The target was a Rap1a immunity protein domain-containing protein from Betaproteobacteria.

Target sequence: MKLFRIIPLIIGAVLLSQANAFAQSDLPKNDASTAALVELCKNLNDTDAQNFCFGFGEGVYQTYLANRNAKQKPSICFSSEAGTREVILQEFLAWNQSNPQFNQERAAKTLVRFFEARYPCK

Starting nanobody, numbered sequentially rather than by an antibody scheme: EVQLVESGGGLVQPGGSLRLSCVGSGRTSSIISTGWYRQAPGQEPEFLARIFNTGYTDYADSVKGRFTISRDLAKSTVYLQMDYLKPEDTAVYYCNARLAEGRGDAWGQGTQVTVSS

The two are predicted to dock like this:
């Protein structure tokens, strides 16, 4: 599975119709890995990388919400004190630096693990 | 566990400067970020600045341009340089570390900063 072929929610962007085939030909094995996502998210001055990074993270969170059992206690609870999406990104990158054992796992699984560790429900 | 000890507080005149230090000990490799908060009597704690283990820094708008956070990795120490101090900066200043593996944060005991003529 893969999936850096997923075009993030770049609604209204003219360039979204041009998913870049060039990137697909050079993708590493395990292209949906934590390490691959982290490498893209570190590129703070690359607008395409940042759009993908934030879109991927939002997609993971929305999938968690869509699949959770509303009768069960949630495992991820953002508060008003969570900060901006840019702060959340920096918290993920810093957390990953202290948790390299997850680098070869699926990025989506690792992101849920990070959200649960950093934003637990009380 | 992680332990944090603040130092460098004291009395200073308006317009002056102080440098606070936060020395970490214990499992400091588990620290995701270290930062500073302050609390004046009767007020909620206010975030000031933090530095992530990646080196990225984040500042509250209220202190941007006057306060600078930095670190010395060899000494496990994070510094808050506070310049152009005002009476409104009078508070107890707390060091905070957010941990990767533990629950919650580590906090220091606080150091008093008083800005008065």
């Amino acid at each position: 599975m893969k999936l850096f072929r997923i075009i993030p929610l770049i609604i209204g962007a003219v360039l979204l119709s041009q998913a870049n085939a060039f990137a697909q030909s050079d993708l590493p094995k395990n292209d949906a890995s934590t390490a691959a996502l982290v490498e893209l998210c570190k590129n703070l001055n690359d607008t395409d990388a940042q759009n993908f990074c934030f879109g991927f993270g939002e997609g993971v969170y929305q999938t968690y919400l869509a699949n959770r059992n509303a009768k069960q206690k949630p495992s991820i609870c953002f508060s008003s004190e969570a900060g901006t999406r840019e702060v959340i990104l920096q918290e993920f990158l810093a957390w990953n630096q202290s948790n390299p054992q997850f680098n070869q796992e699926r990025a989506a699984k690792t992101l849920v693990r990070f959200f649960e560790a950093r934003y637990p429900c009380k | 566990e992680v332990q944090l000890v603040e130092s460098g507080g004291g009395l200073v005149q308006p317009g002056g400067s102080l440098r606070l230090s936060c020395v970490g000990s214990g499992r400091t490799s588990s620290i995701i970020s270290t930062g500073w908060y302050r609390q004046a009597p009767g007020q909620e704690p206010e975030f000031l600045a933090r530095i992530f283990n990646t080196g990225y820094t984040d500042y509250a708008d209220s202190v941007k341009g006057r306060f600078t956070i930095s670190r010395d990795l060899a000494k496990s120490t994070v510094y808050l340089q506070m310049d152009y101090l005002k009476p409104e900066d009078t508070a107890v200043y707390y060091c905070n570390a957010r941990l990767a593996e533990g629950r919650g944060d580590a906090w220091g005991q606080g150091t008093q900063v008083t800005v008065s003529s």

All structures and binding effects described here were predicted by computation, and none was measured.

Tyr56→Ser, in the binder's CDR2, was predicted to be highly detrimental to binding relative to the starting design. The tyrosine had rested against Leu44 and Gln90 of the target, whereas the serine mutant could not be placed reliably. Serine was probably too small to cover that surface.

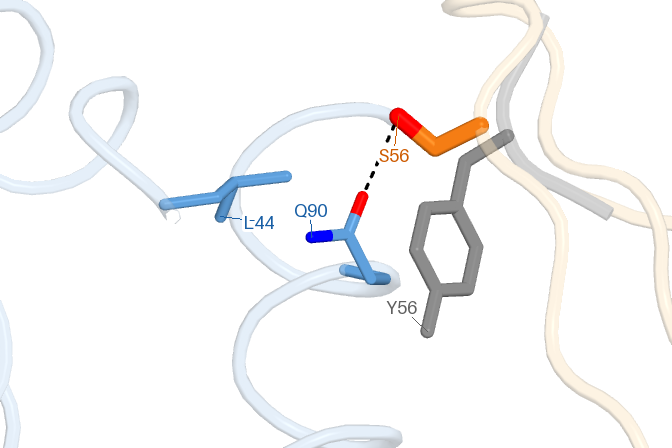
Tyr56→Ser beside target Leu44 and Gln90, with the old side chain in gray, the new one in orange and target residues in blue. Throughout, dashed lines are the polar contacts of just the one model drawn; a bond that most other predictions lack is treated as absent in the text.

Had the binder taken on Tyr56→Trp, the expected result would have been little change in binding. Tryptophan kept the contact with target Gln90 but not with Leu44, suggesting that another aromatic ring could serve without reproducing every contact. Tyr56 was retained.

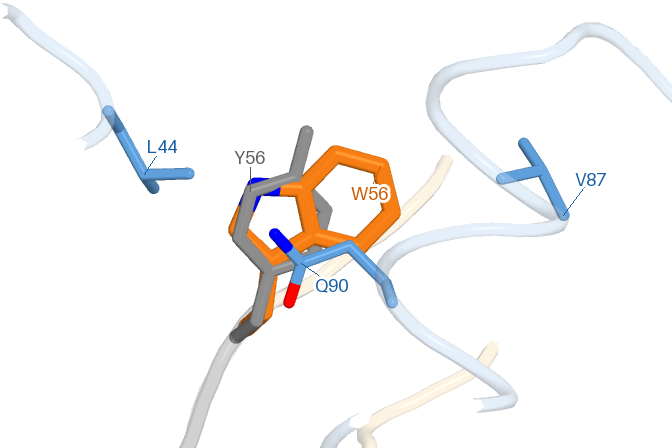
Tyr56→Trp with target Leu44, Val87 and Gln90.

Introducing Leu99→Phe into CDR3 increased the binder's predicted affinity. Leucine had made no consistent contact, and phenylalanine only grazed target Arg118. Elsewhere, however, binder Gly102 gained a backbone-to-backbone hydrogen bond with target Ala117, and binder Ile32 reached target Glu91, while binder Arg98 stopped packing against Arg118. The benefit may therefore have been indirect, arising from how the loop sat. This mutant became the best design so far.

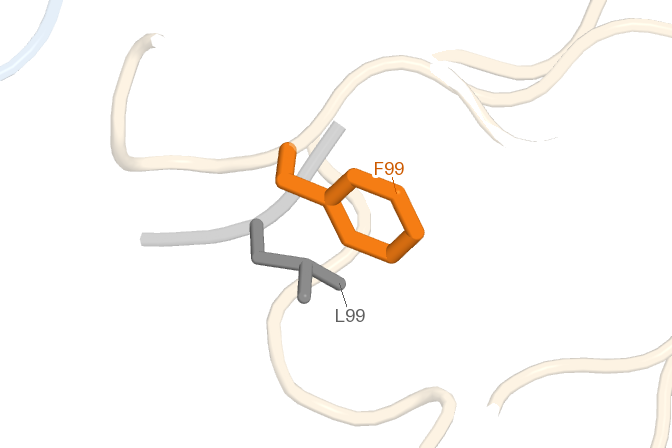
Leu99→Phe, with no target residue near enough to be drawn.

Following Asn53→Phe in CDR2 and Arg98→Lys in CDR3, the binder was predicted to bind far less tightly, and no dependable complex emerged. Asn53 had hydrogen-bonded with target Ala94, Gln97 and Ser98, while Arg98 had lain near the like-charged target Arg118. A phenylalanine side chain cannot replace an amide's hydrogen bonds, a plausible cause of the loss, but neither substitution was tested alone.

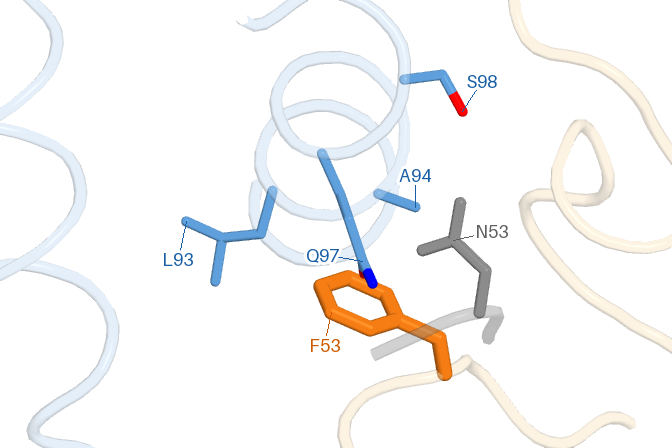
Asn53→Phe with target Leu93, Ala94, Gln97 and Ser98.

Tyr56→Asp greatly weakened modelled binding. Aspartate still met target Gln90 but lost Leu44, and binder Ile32 came away from target Glu91. A short, charged side chain was presumably a poor partner for the nonpolar leucine that the ring had covered.

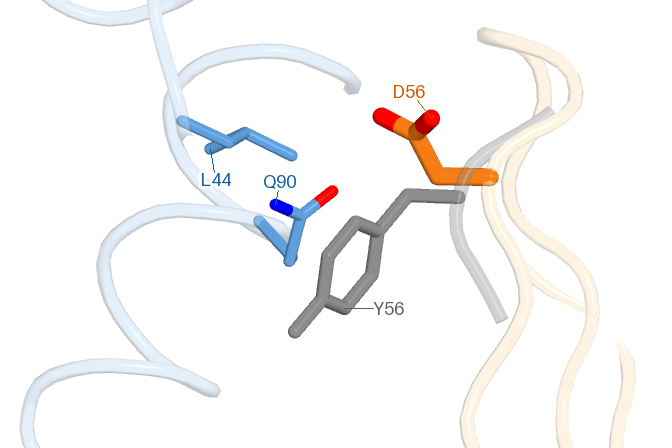
Tyr56→Asp with target Leu44 and Gln90.

In silico, the Tyr56→Gln mutant's affinity declined relative to the best design so far. Glutamine touched target Leu44 and Gln90 just as tyrosine had, so the contacts alone did not explain the decline. Its flat amide may have been only a partial stand-in for a ring.

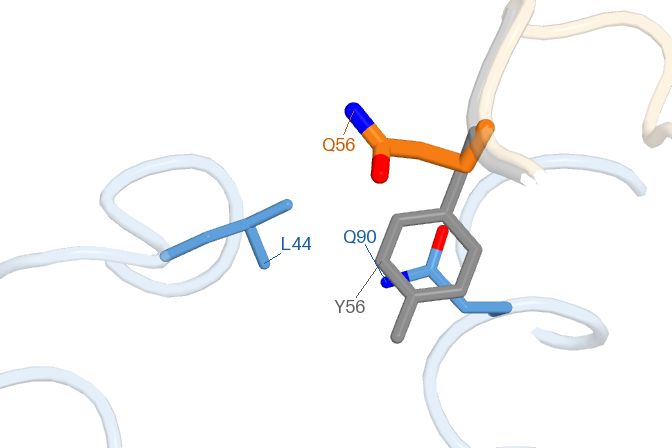
Tyr56→Gln with target Leu44 and Gln90.

Tyr56→Leu was computed to be very harmful to binding. Again the contacts with target Leu44 and Gln90 survived. Since leucine is hydrophobic and still fared badly, while tryptophan had been tolerated, the position appeared to need a broad aromatic face more than hydrophobicity as such.

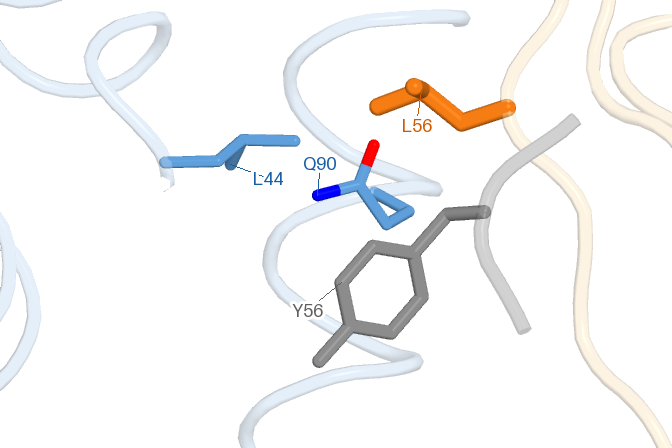
Tyr56→Leu with target Leu44 and Gln90.

Had the binder adopted Arg50→Tyr in CDR2, the predicted result would have been a large loss of binding. Arginine had only brushed target Val87, and tyrosine found no lasting partner, a difference too small to account for the outcome. Arg50 had formed a salt bridge with target Glu91 in the starting design, though, so its positive charge may still have mattered.

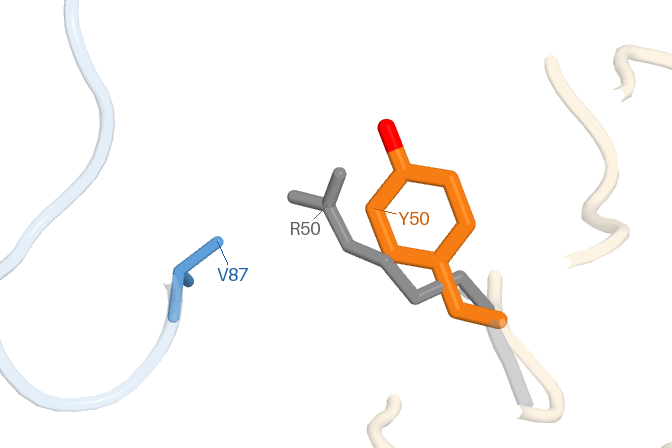
Arg50→Tyr with target Val87.

Introducing Ile32→Val into CDR1 decreased the computed affinity. Isoleucine had lain against both Glu91 and Ala94 on a target helix, but valine, one carbon smaller, reached only Ala94. Even this conservative trimming seemed to leave the site underfilled.

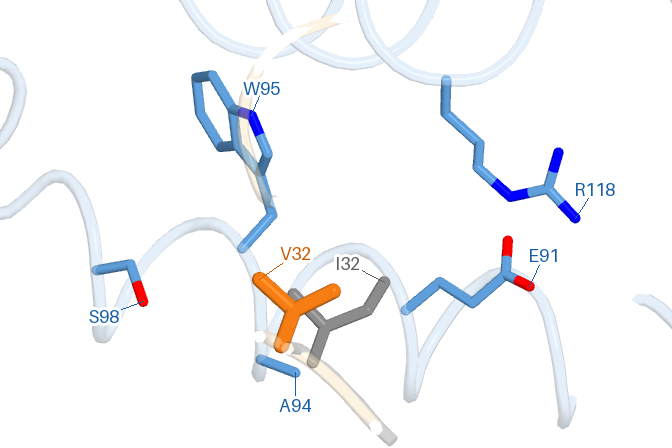
Ile32→Val with target Glu91, Ala94, Trp95, Ser98 and Arg118.

After Asp58→His in CDR2 and Arg98→Tyr in CDR3, the binder was expected to hold the target much less tightly. Histidine turned a glancing contact with target Val87 into packing, and tyrosine settled against target Arg118, removing a pairing of like charges. Meanwhile binder Ile32 lost target Glu91. Attractive local contacts thus did not add up to a better design, and the cost could not be assigned to either substitution.

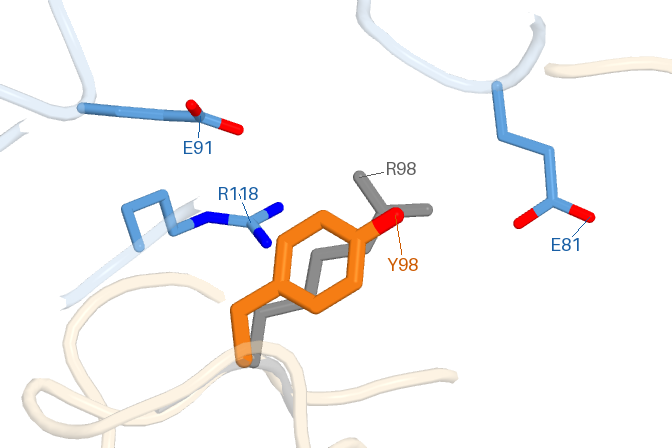
Arg98→Tyr with target Glu81, Glu91 and Arg118.

Ile32→Val together with Ala100→Ile in CDR3 sharply weakened predicted binding. Ile32 had contacted target Glu91 and Ala94, and Ala100 had skimmed target Trp95, Asn99, Ala117 and Arg118, but the mutant had no trustworthy bound arrangement. Valine alone had cost less, so isoleucine probably added to the harm, perhaps because it branches close to the backbone.

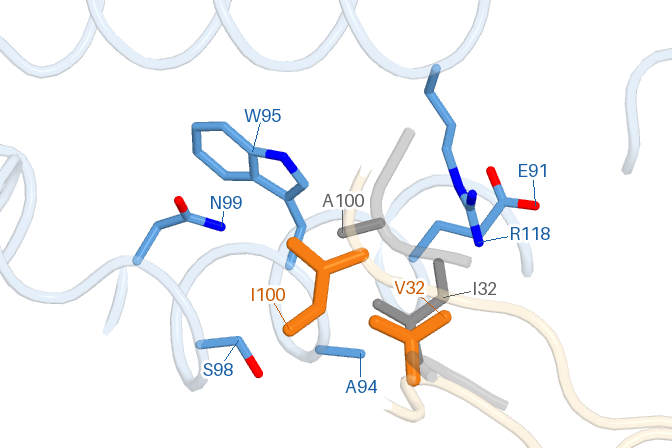
Ile32→Val and Ala100→Ile with target Glu91, Ala94, Trp95, Ser98, Asn99 and Arg118.

In silico, the Ala100→Tyr mutant's affinity fell far below that of the best design so far. Where alanine had made only light contacts, tyrosine pressed against target Trp95 and Ser98 and hydrogen-bonded to the serine. These gains did not explain the result. The large, rigid ring may have been hard to accommodate without straining the loop.

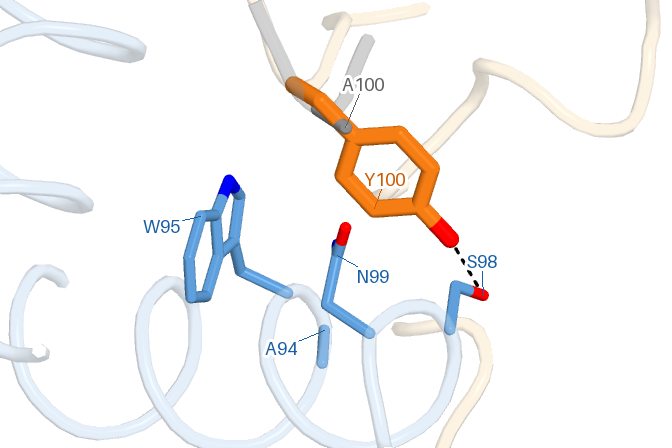
Ala100→Tyr with target Ala94, Trp95, Ser98 and Asn99.

Tyr56→Arg was predicted to be strongly detrimental to binding. With the ring that had covered target Leu44 and Gln90 gone, the binder could not be positioned with any certainty. Arginine is long but flexible and charged, so size alone apparently could not replace an aromatic side chain.

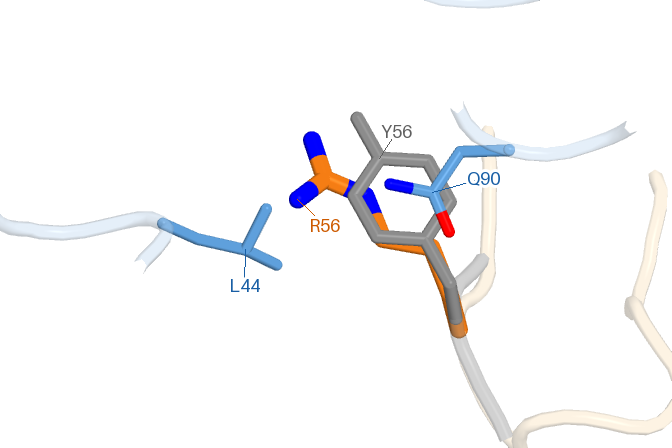
Tyr56→Arg with target Leu44 and Gln90.

Had the binder taken on Glu101→Phe in CDR3, the modelled result would have been a severe loss of binding. Glutamate had made only faint contact with target Ala117, and the mutant gave no reliable complex, leaving the cause unclear. Losing a negative charge near target Arg113 and Arg118, or adding bulk there, could have contributed.

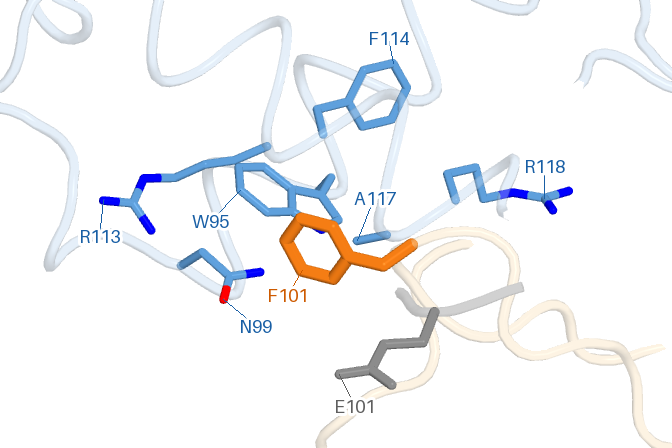
Glu101→Phe laid onto the earlier design's pose, with target Trp95, Asn99, Arg113, Phe114, Ala117 and Arg118.

Introducing Ser29→Gln into CDR1 left the predicted affinity essentially unchanged. Both side chains merely brushed target Ser98, consistent with a position at the rim of the interface. The substitution was not kept, and the best design so far still carried only Leu99→Phe.

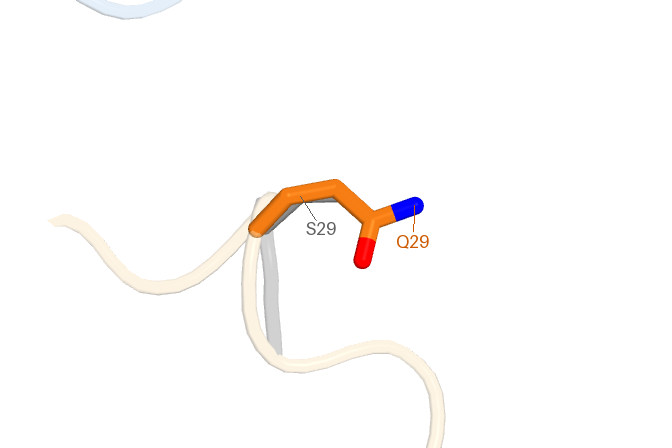
Ser29→Gln, with no target residue near enough to be drawn.

Following Phe52→Val and Tyr56→Trp in CDR2, the binder was predicted to bind less tightly. Phe52 had spanned target Gln90, Glu91 and Ala94, whereas valine reached only Gln90. Trp56 kept target Gln90 and exchanged Leu44 for Val87. Binder Arg50 also settled against Val87, and binder Arg98 hydrogen-bonded to the backbone of target Glu81, but binder Asn53 lost its hydrogen bonds to target Ala94, Gln97 and Ser98. Because Tyr56→Trp alone had been neutral, albeit in the starting design, the likelier cause was removal of the Phe52 ring, which may have helped hold Asn53 in place.

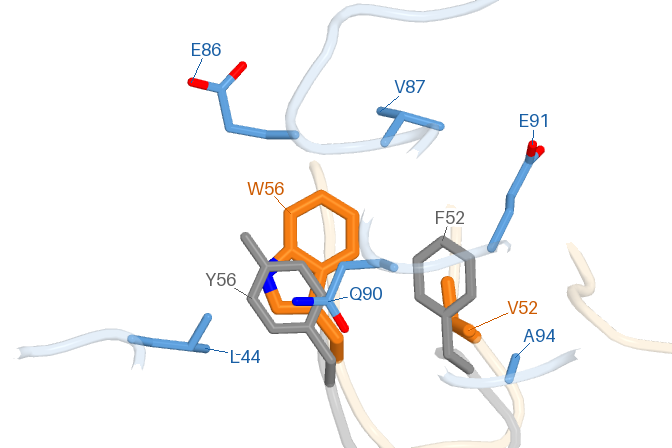
Phe52→Val and Tyr56→Trp with target Leu44, Glu86, Val87, Gln90, Glu91 and Ala94.

Ile32→Leu together with Ala100→Leu greatly strengthened predicted binding. Leu32 kept the contacts with target Glu91 and Ala94 and added Trp95 and Arg118. Leu100 replaced alanine's light touches with packing against target Trp95 and Ser98, and binder Thr54 gained contact with target Gln97. Leucine branches farther from the backbone than isoleucine or valine and is more adaptable than a ring, which may have let both side chains fit around the nonpolar surface of Trp95. Neither substitution was tested alone, so the credit belonged to the pair. Both joined Phe99 in the best design so far.

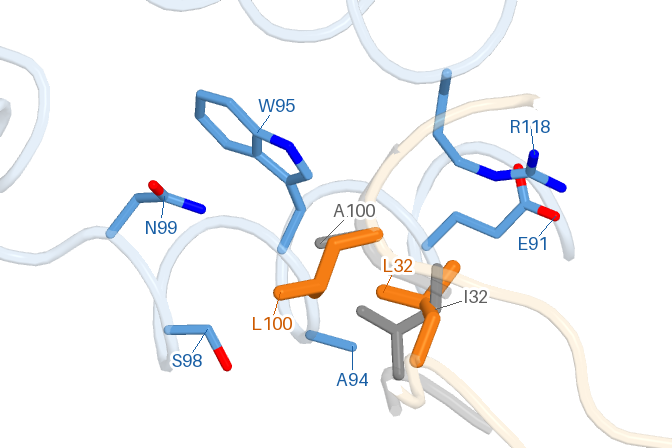
Ile32→Leu and Ala100→Leu with target Glu91, Ala94, Trp95, Ser98, Asn99 and Arg118.

In silico, the Leu100→Phe mutant's affinity dropped steeply relative to that design. Phenylalanine still lay against target Trp95 and Ser98, but binder Leu32 lost Trp95 and binder Asn53 lost its hydrogen bond to Ser98. As with tyrosine, a ring seemed too bulky for this position, here apparently at its neighbors' expense. Leu100 was retained.

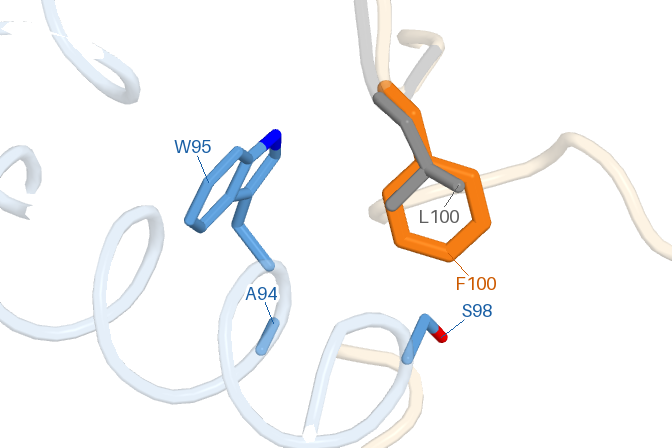
Leu100→Phe with target Ala94, Trp95 and Ser98.

The best design overall combined Ile32→Leu, Leu99→Phe and Ala100→Leu. It was predicted to bind far better than the starting nanobody, and its interface was modelled with confidence.

Final sequence: EVQLVESGGGLVQPGGSLRLSCVGSGRTSSILSTGWYRQAPGQEPEFLARIFNTGYTDYADSVKGRFTISRDLAKSTVYLQMDYLKPEDTAVYYCNARFLEGRGDAWGQGTQVTVSS

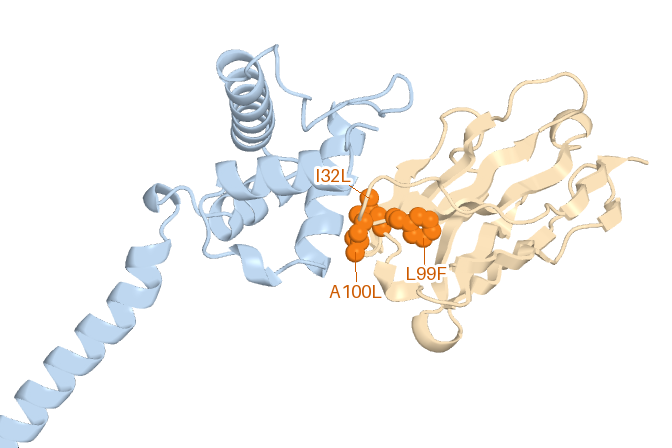
The whole final complex, with the target in pale blue, the binder in pale orange and the side chains that differ from the start as orange spheres.

Taken together, the predictions favored a binder that covered the target's helical surface from Val87 to Ser98 and reached the neighboring Leu44, Ala117 and Arg118. Around target Trp95, they favored leucines paired at binder positions 32 and 100. In CDR2 they favored an aromatic residue at 56, either tyrosine or tryptophan, and arginine at 50. Less directly, they supported keeping the ring of Phe52 and the hydrogen-bonding amide of Asn53. In CDR3 they favored Phe99 and Glu101 despite little direct contact. The final interface also held a backbone hydrogen bond from binder Gly102 to target Ala117 and a salt bridge from binder Arg98 to target Glu91.

The predictions argued against nonaromatic residues at binder position 56, shortening the side chain at 32, and aromatic rings at 50, 100 or 101, and probably against isoleucine at 100. Extra contacts alone were a poor guide, and the favored side chains seemed to be those that filled the available space while leaving the hydrogen bonds of binder Asn53 intact.